Biochemist: The target is nucleotide-binding protein PP_0949, or possibly one domain of it: MRLIIVSGRSGSGKSTALDVLEDSGFYCIDNLPAGLLPQLAENALINTELLQPKVAVSIDARNLPSHLMRFPELLEEARARHIQCDVLYLDADEEVLLKRFSETRRRHPLTNANRSLAEAIRVESDLLGPIADLADLKIDTTNLNLYQLRDSIKLRLLNQPEPGTAFLVESFGFKRGMPVDADLVFDVRCLPNPYWKPELREHSGLDQPVIDYLAAQPDVEDMYNDISSYLLKWLPRFAASNRAYVTIAIGCTGGHHRSVYITERLGRQLQQTLKNVQVRHRDL

The starting minibinder is: MSFEEIFDKYFKEFDEALKSPGFSPEILEKIKENMLRDAKELDEDQKEYFLNMAKLYRYLYDLYISR

A model of the two together, with the target as the first chain:
């Protein structure tokens, strides 16, 4: 059995995640009673040899607080049944969540006569903190549209050809915010910037003119060698510690040139020695 | 009955039914009807919680017969 537990604050994109998983063959239960996690996992004995069912459930602030308080124990009980069980936590900035609720006119599950929407979102953060702390994968949906969120779910959860740790090497621009879901962040803004070359400005770190420019820079090569040496040494040890997901983020100012070039090159090198390495350019 | 008392009672009934040699959709539906009757005075969010419990046990039955 493969079980994906989708959690997160209301308005973070949980329904979209469940829709993507359902489209890919998962049986989905929205707002599953958390107390039933061990029962779901116990029935993995029914499927020992011939069928690997795929199940996705949401567990969030709509659950009873008493069941949410037991979530760590319930998750441990489920994992003791030798099932593949991943916790996905979706979140967004409070301001974005407020805007999403105002546009959709949905009722927040914690709103009442004595609690505003903003207060409900904050209480929800506290209530879901234990689940967020136990998440195998966190996705910040603040700056994602519907299609980008769908693609992120597919990339991270559905595009894993082999067992073991899923590695993501991701480029980003500091102008669009540092990714909160990254486990490692490397700042490469000190490197020569192709943007100041007018003939390179319209290109990205995927385009040969930018590649040729950056490949000729000694500082870029030095930075690459330091980052690649660190990752080649330590990522196998992260994999050995039973980490399900590891994200390495490479950032420059715009996320178009330096970070893209380095990310592509790291991805190709890491794929030679590690399983399940994916590359994404967040801001292209 | 309190929410927790209803949950514990019907968790046991559903679990025993799923493990019995004579379980069927009719048995699961009867357990669900009794559970929703006991949950009649609960609020709508609590009733939905029990509907999702019944939905899970039906799925587990369907999974059992498909192997």

Structural biologist: All structures and effects of swaps discussed here are inferred from computer predictions, not measured.

Biochemist: What does E48N do, in the binder's third helix?

Structural biologist: E48 has no lasting target contact, and the swap is computed to be neutral. N48 makes none either, and binder Y49 loses its hydrogen bond to target N63 at no apparent cost. We keep the starting design as the parent sequence.

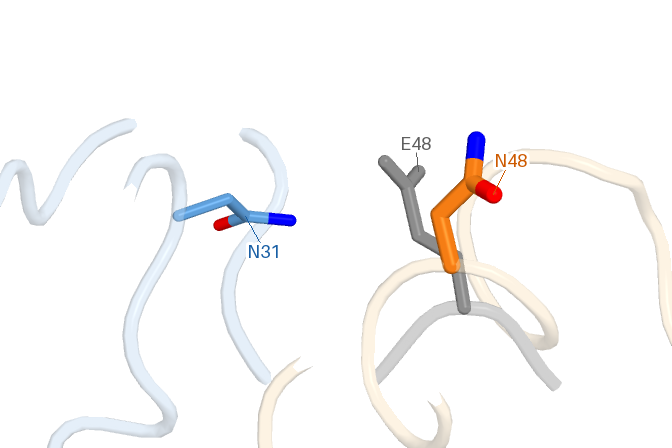
E48N near target N31, with the old side chain gray, the new one orange and target residues blue. Each close-up shows one of several predicted models, with close polar atoms joined by dashes; the text follows the consensus of the predictions, so the two can differ.

Biochemist: And Y49F, next door?

Structural biologist: Y49 rests against target P33 and N63 and hydrogen-bonds to N63 and H67. Removing its hydroxyl is computed to be strongly favorable. F49 gives up those bonds but keeps the packing and adds target L64, while binder E4 reaches L64 and binder D45 reaches target R62. A purely nonpolar ring probably suits this proline and leucine patch better. This candidate becomes the parent sequence.

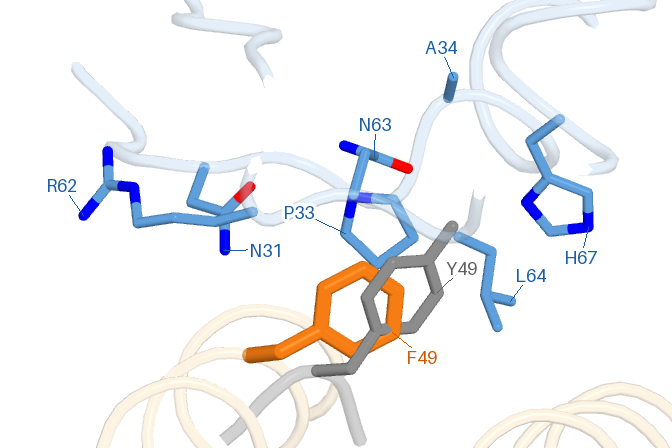
Y49F with target P33, N63, L64 and H67.

Biochemist: What about S66K, near the binder's C-terminus?

Structural biologist: Binder S66 only grazes target L50. The swap is computed to be unfavorable and is dropped. K66 lies against target L51, perhaps a poor neighbor for a charged side chain.

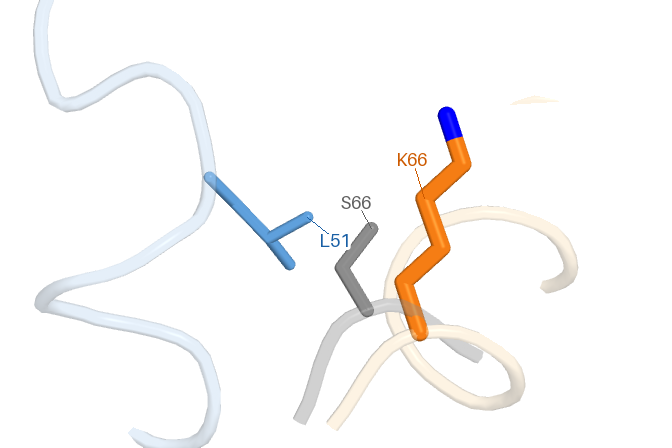
S66K with target L51.

Biochemist: Suppose the third helix takes L63A?

Structural biologist: L63 just brushes target N47. Shortening it comes out unfavorable in the computation, so leucine stays. A63 meets target L51, and binder Y59 trades target V55 for L40, L51 and a hydrogen bond to the Q52 backbone. Binder L56 loses target I29, and binder F7 loses target L36. The helix seems to shift at the expense of useful packing.

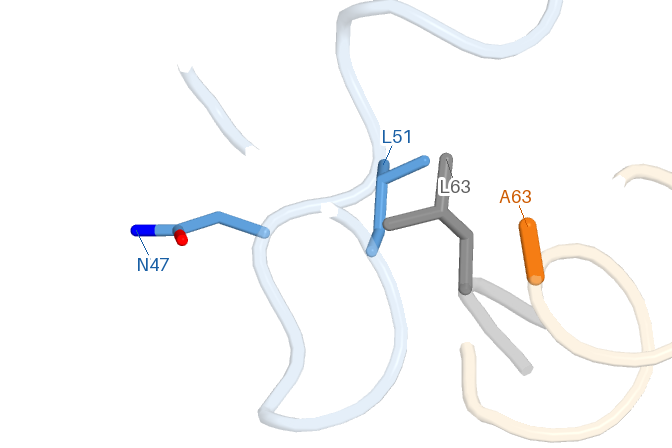
L63A with target N47 and L51.

Biochemist: How does Y64A fare?

Structural biologist: Binder Y64 also skims target N47. Alanine is computed to be unfavorable here and is not kept. It makes no persistent target contact, but losing such a faint touch hardly explains the result.

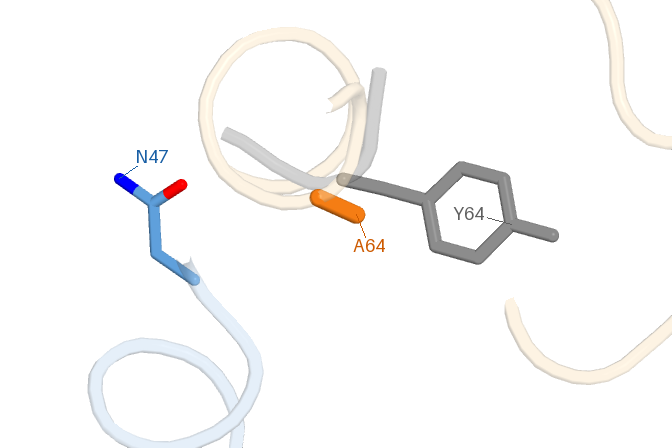
Y64A with target N47.

Biochemist: What if L18F, E41D and Q46E come together?

Structural biologist: L18, in the first helix, lightly touches target Q39 and N43. Loop residue E41 and third-helix Q46 have no regular target partners. The set is computed to be unfavorable, leaving the parent sequence unchanged. F18 settles against N43, while D41 and E46 stay off the target. Binder N52 gains contacts with target I29 and N31, binder M53 exchanges target P33 for L36, and binder E4 loses its packing on target L64. No single swap can be blamed.

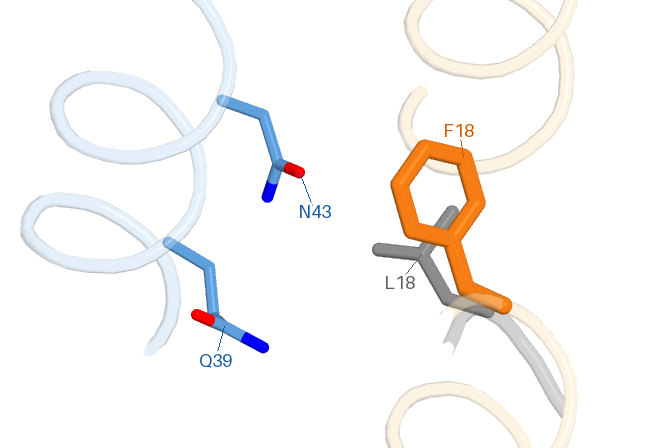
L18F with target Q39 and N43.

Biochemist: And L56N, midway along the third helix?

Structural biologist: L56 nestles among target I29, L32 and L36. The computed effect is strongly unfavorable, and the swap is discarded. No reliable binding arrangement emerges, probably because a polar amide sheds water there without finding hydrogen-bond partners.

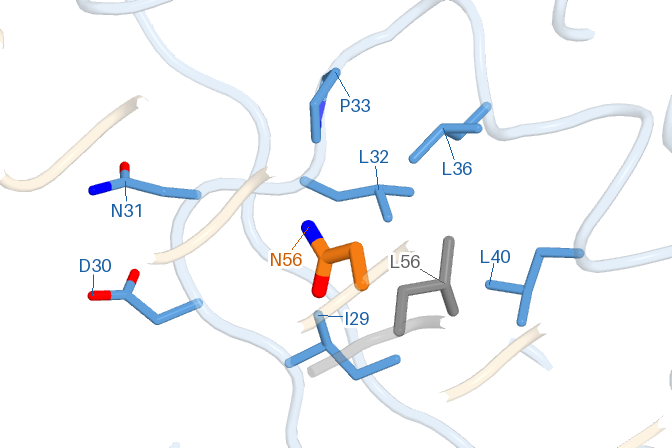
L56N with target I29, L32, L36 and L40.

Biochemist: What happens with Y57F?

Structural biologist: Binder Y57 leans on target L36 and Q39 and hydrogen-bonds to Q39. This swap is computed to be highly unfavorable, so tyrosine remains. F57 retains only L36, and binder D45 loses target R62. Unlike at position 49, the hydroxyl may help seat this candidate's parent sequence.

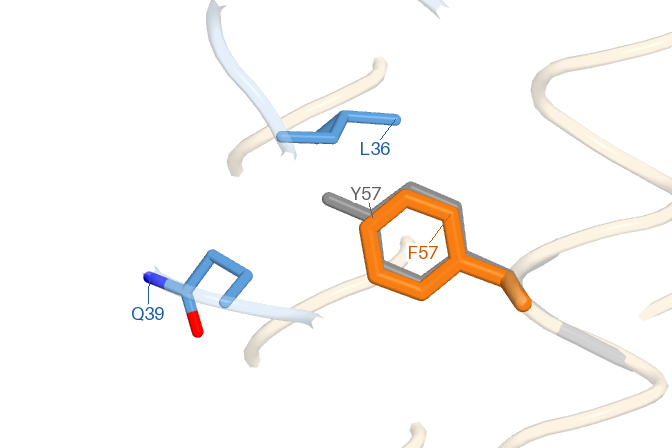
Y57F with target L36 and Q39.

Biochemist: How about E4I, in the first helix?

Structural biologist: E4 lies against target L64 and hydrogen-bonds to target S66. Isoleucine is computed to be very unfavorable, and we keep glutamate. The complex can no longer be placed with confidence. Isoleucine cannot accept that hydrogen bond, which may anchor this end of the helix.

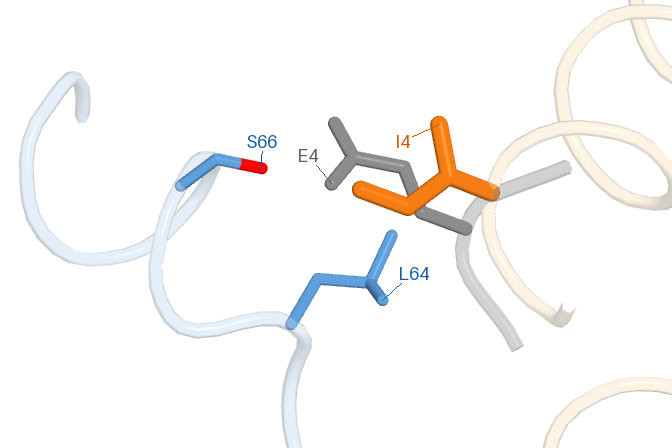
E4I with target L64 and S66.

Biochemist: What do L18F, F23V and Y64K do as a group?

Structural biologist: L18 grazes target Q39 and N43, loop residue F23 has no stable target contact, and Y64 brushes target N47. The combination is computed to be favorable and becomes the parent sequence. F18 again meets N43, while V23 and K64 stay clear of the target. Binder M53 gains target L36 and binder L56 gains target L40, although binder R67 leaves target I46. Fuller central packing may help, but no swap earns individual credit, and L18F also belongs to the earlier unfavorable set.

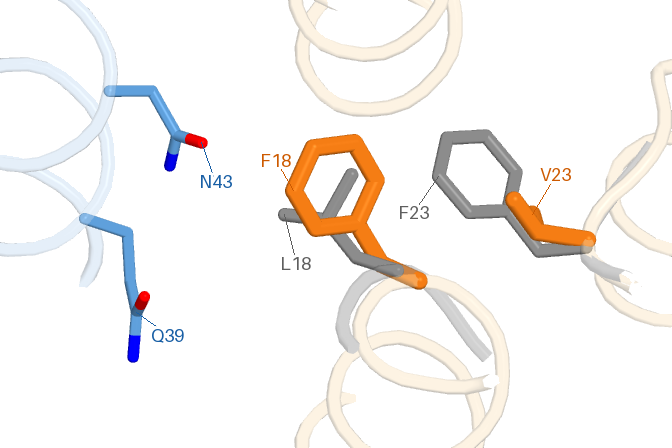
L18F and F23V with target Q39 and N43.

Biochemist: On that background, what does L56K do?

Structural biologist: L56 now contacts target I29, L32, L36 and L40. Lysine is computed to be strongly unfavorable and is rejected. The binder's placement becomes uncertain. As with asparagine, burying a polar group among these hydrocarbons is probably costly.

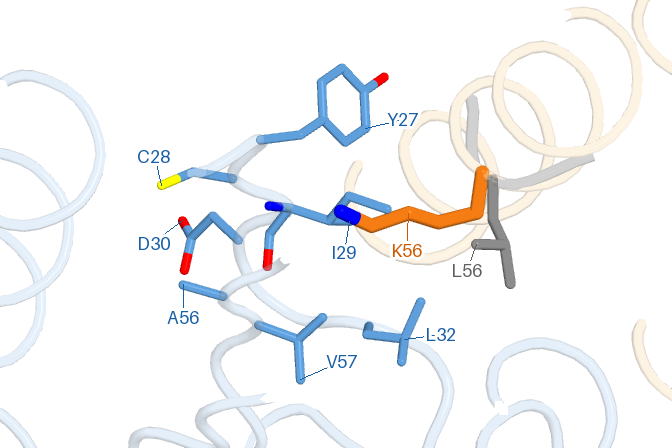
L56K, overlaid on the earlier design's pose, with target Y27, I29 and L32.

Biochemist: And L56Q with Y59F and L60N?

Structural biologist: L56 occupies that same patch, Y59 rests on target strand residues Y27 and V55, and L60 meets target L40 and N43. Together the swaps are computed to be severely unfavorable, and none is kept. There is no trustworthy complex to inspect. Q56 fits the pattern of polar residues faring poorly there, but the other swaps may contribute.

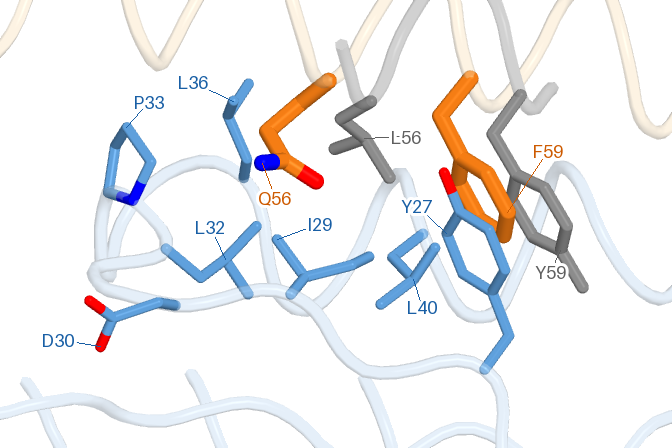
L56Q and Y59F with target Y27, I29, L32, L36 and L40.

Biochemist: What about F11Y, Y57S and Y59L?

Structural biologist: First-helix F11 covers target L36 and Q39, Y57 now touches only L36, and Y59 contacts target Y27 and V55. This candidate is computed to be highly unfavorable, so the parent sequence stands. Its docking is unresolved. Removing two rings and adding a hydroxyl near L36 could disrupt the packing, but the effects cannot be separated.

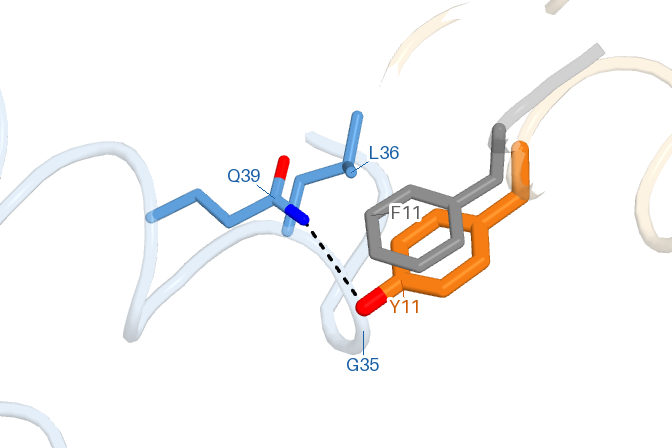
F11Y with target G35, L36 and Q39.

Biochemist: How does F3L turn out, near the N-terminus?

Structural biologist: F3 sits against target L64. Leucine is computed to be favorable, giving a new parent sequence. L3 keeps that contact, binder K55 gains target I29, and binder L63 gains target P53. Meanwhile binder D45, M53 and Y57 lose target R62, P33 and L36, respectively. The smaller side chain may let the binder settle toward the target's strands, though the mixed changes leave that uncertain.

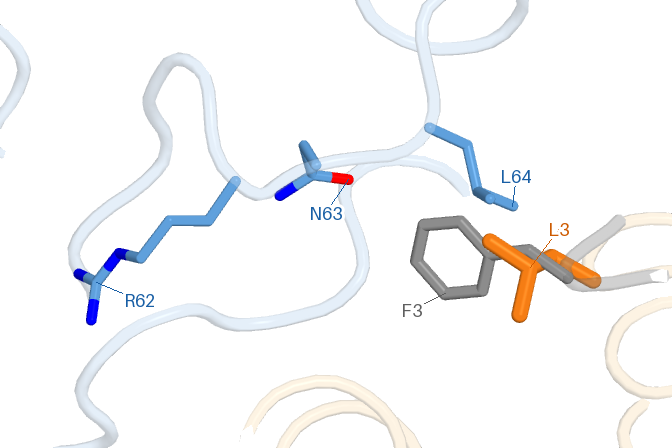
F3L with target R62, N63 and L64.

Biochemist: And the same substitution farther along, F11L?

Structural biologist: F11 spans target L36 and Q39. The swap is computed to make little difference and is not adopted. L11 keeps only Q39, while binder K19 forms a salt bridge with target E42, possibly offsetting the lost packing.

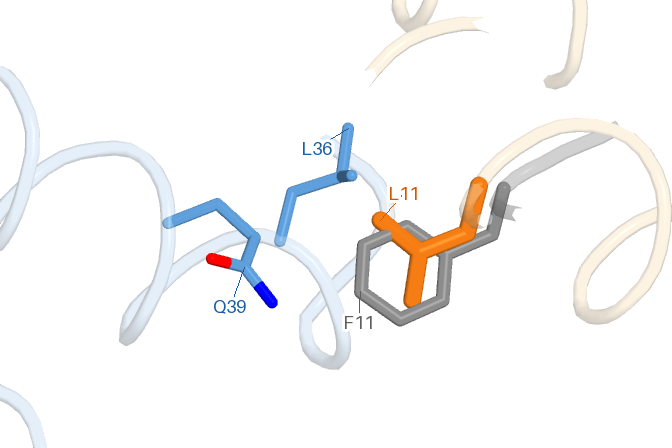
F11L with target L36 and Q39.

Biochemist: What does R67L do at the binder's tip?

Structural biologist: R67 no longer holds a target contact. The computed effect is neutral, so arginine stays. L67 reaches target I46 and N47, but packing at this edge apparently adds little.

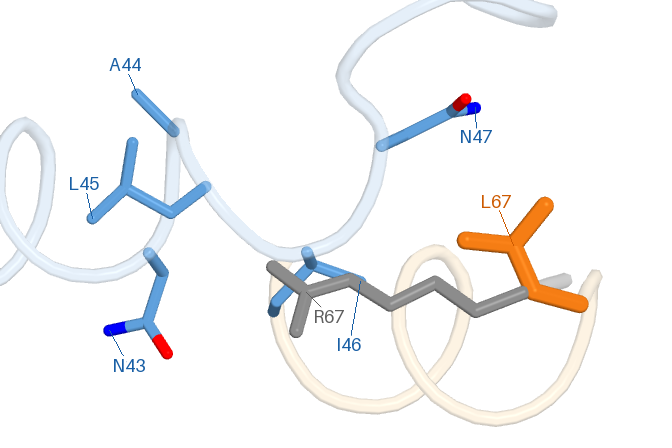
R67L with target I46 and N47.

Biochemist: Which candidate is best overall?

Structural biologist: The one carrying F3L, L18F, F23V, Y49F and Y64K. It is computed to be far more favorable than the start, with a confidently predicted interface: MSLEEIFDKYFKEFDEAFKSPGVSPEILEKIKENMLRDAKELDEDQKEFFLNMAKLYRYLYDLKISR

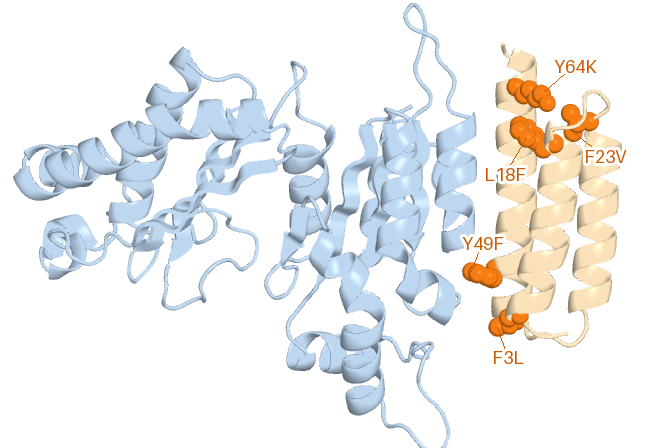
The final complex, with the target pale blue, the binder pale orange and side chains that differ from the start as orange spheres.

Biochemist: So what does this target want from a binder?

Structural biologist: The predictions favor nonpolar packing at the center. Binder L56 fits among target I29, L32, L36 and L40, with binder F7, F11 and M53 also covering L36. Around target L64, binder position 49 prefers phenylalanine to tyrosine, and position 3 prefers leucine to phenylalanine. Position 11 tolerates leucine. Binder Y59 rests on target Y27 and V55, L63 on target P53, and F18 and L60 on target N43.

Polar contacts frame this core: binder E4 hydrogen-bonds to target S66, N52 to the target backbone at D30 and N31, and K55 to the backbone at C28. Tyrosine at 57 is worth keeping, although its bond to target Q39 does not persist in the best design.

Above all, the predictions argue against polar or charged residues at binder position 56, isoleucine at 4 and phenylalanine at 57, and less strongly against alanine at 63 or 64 and lysine at 66.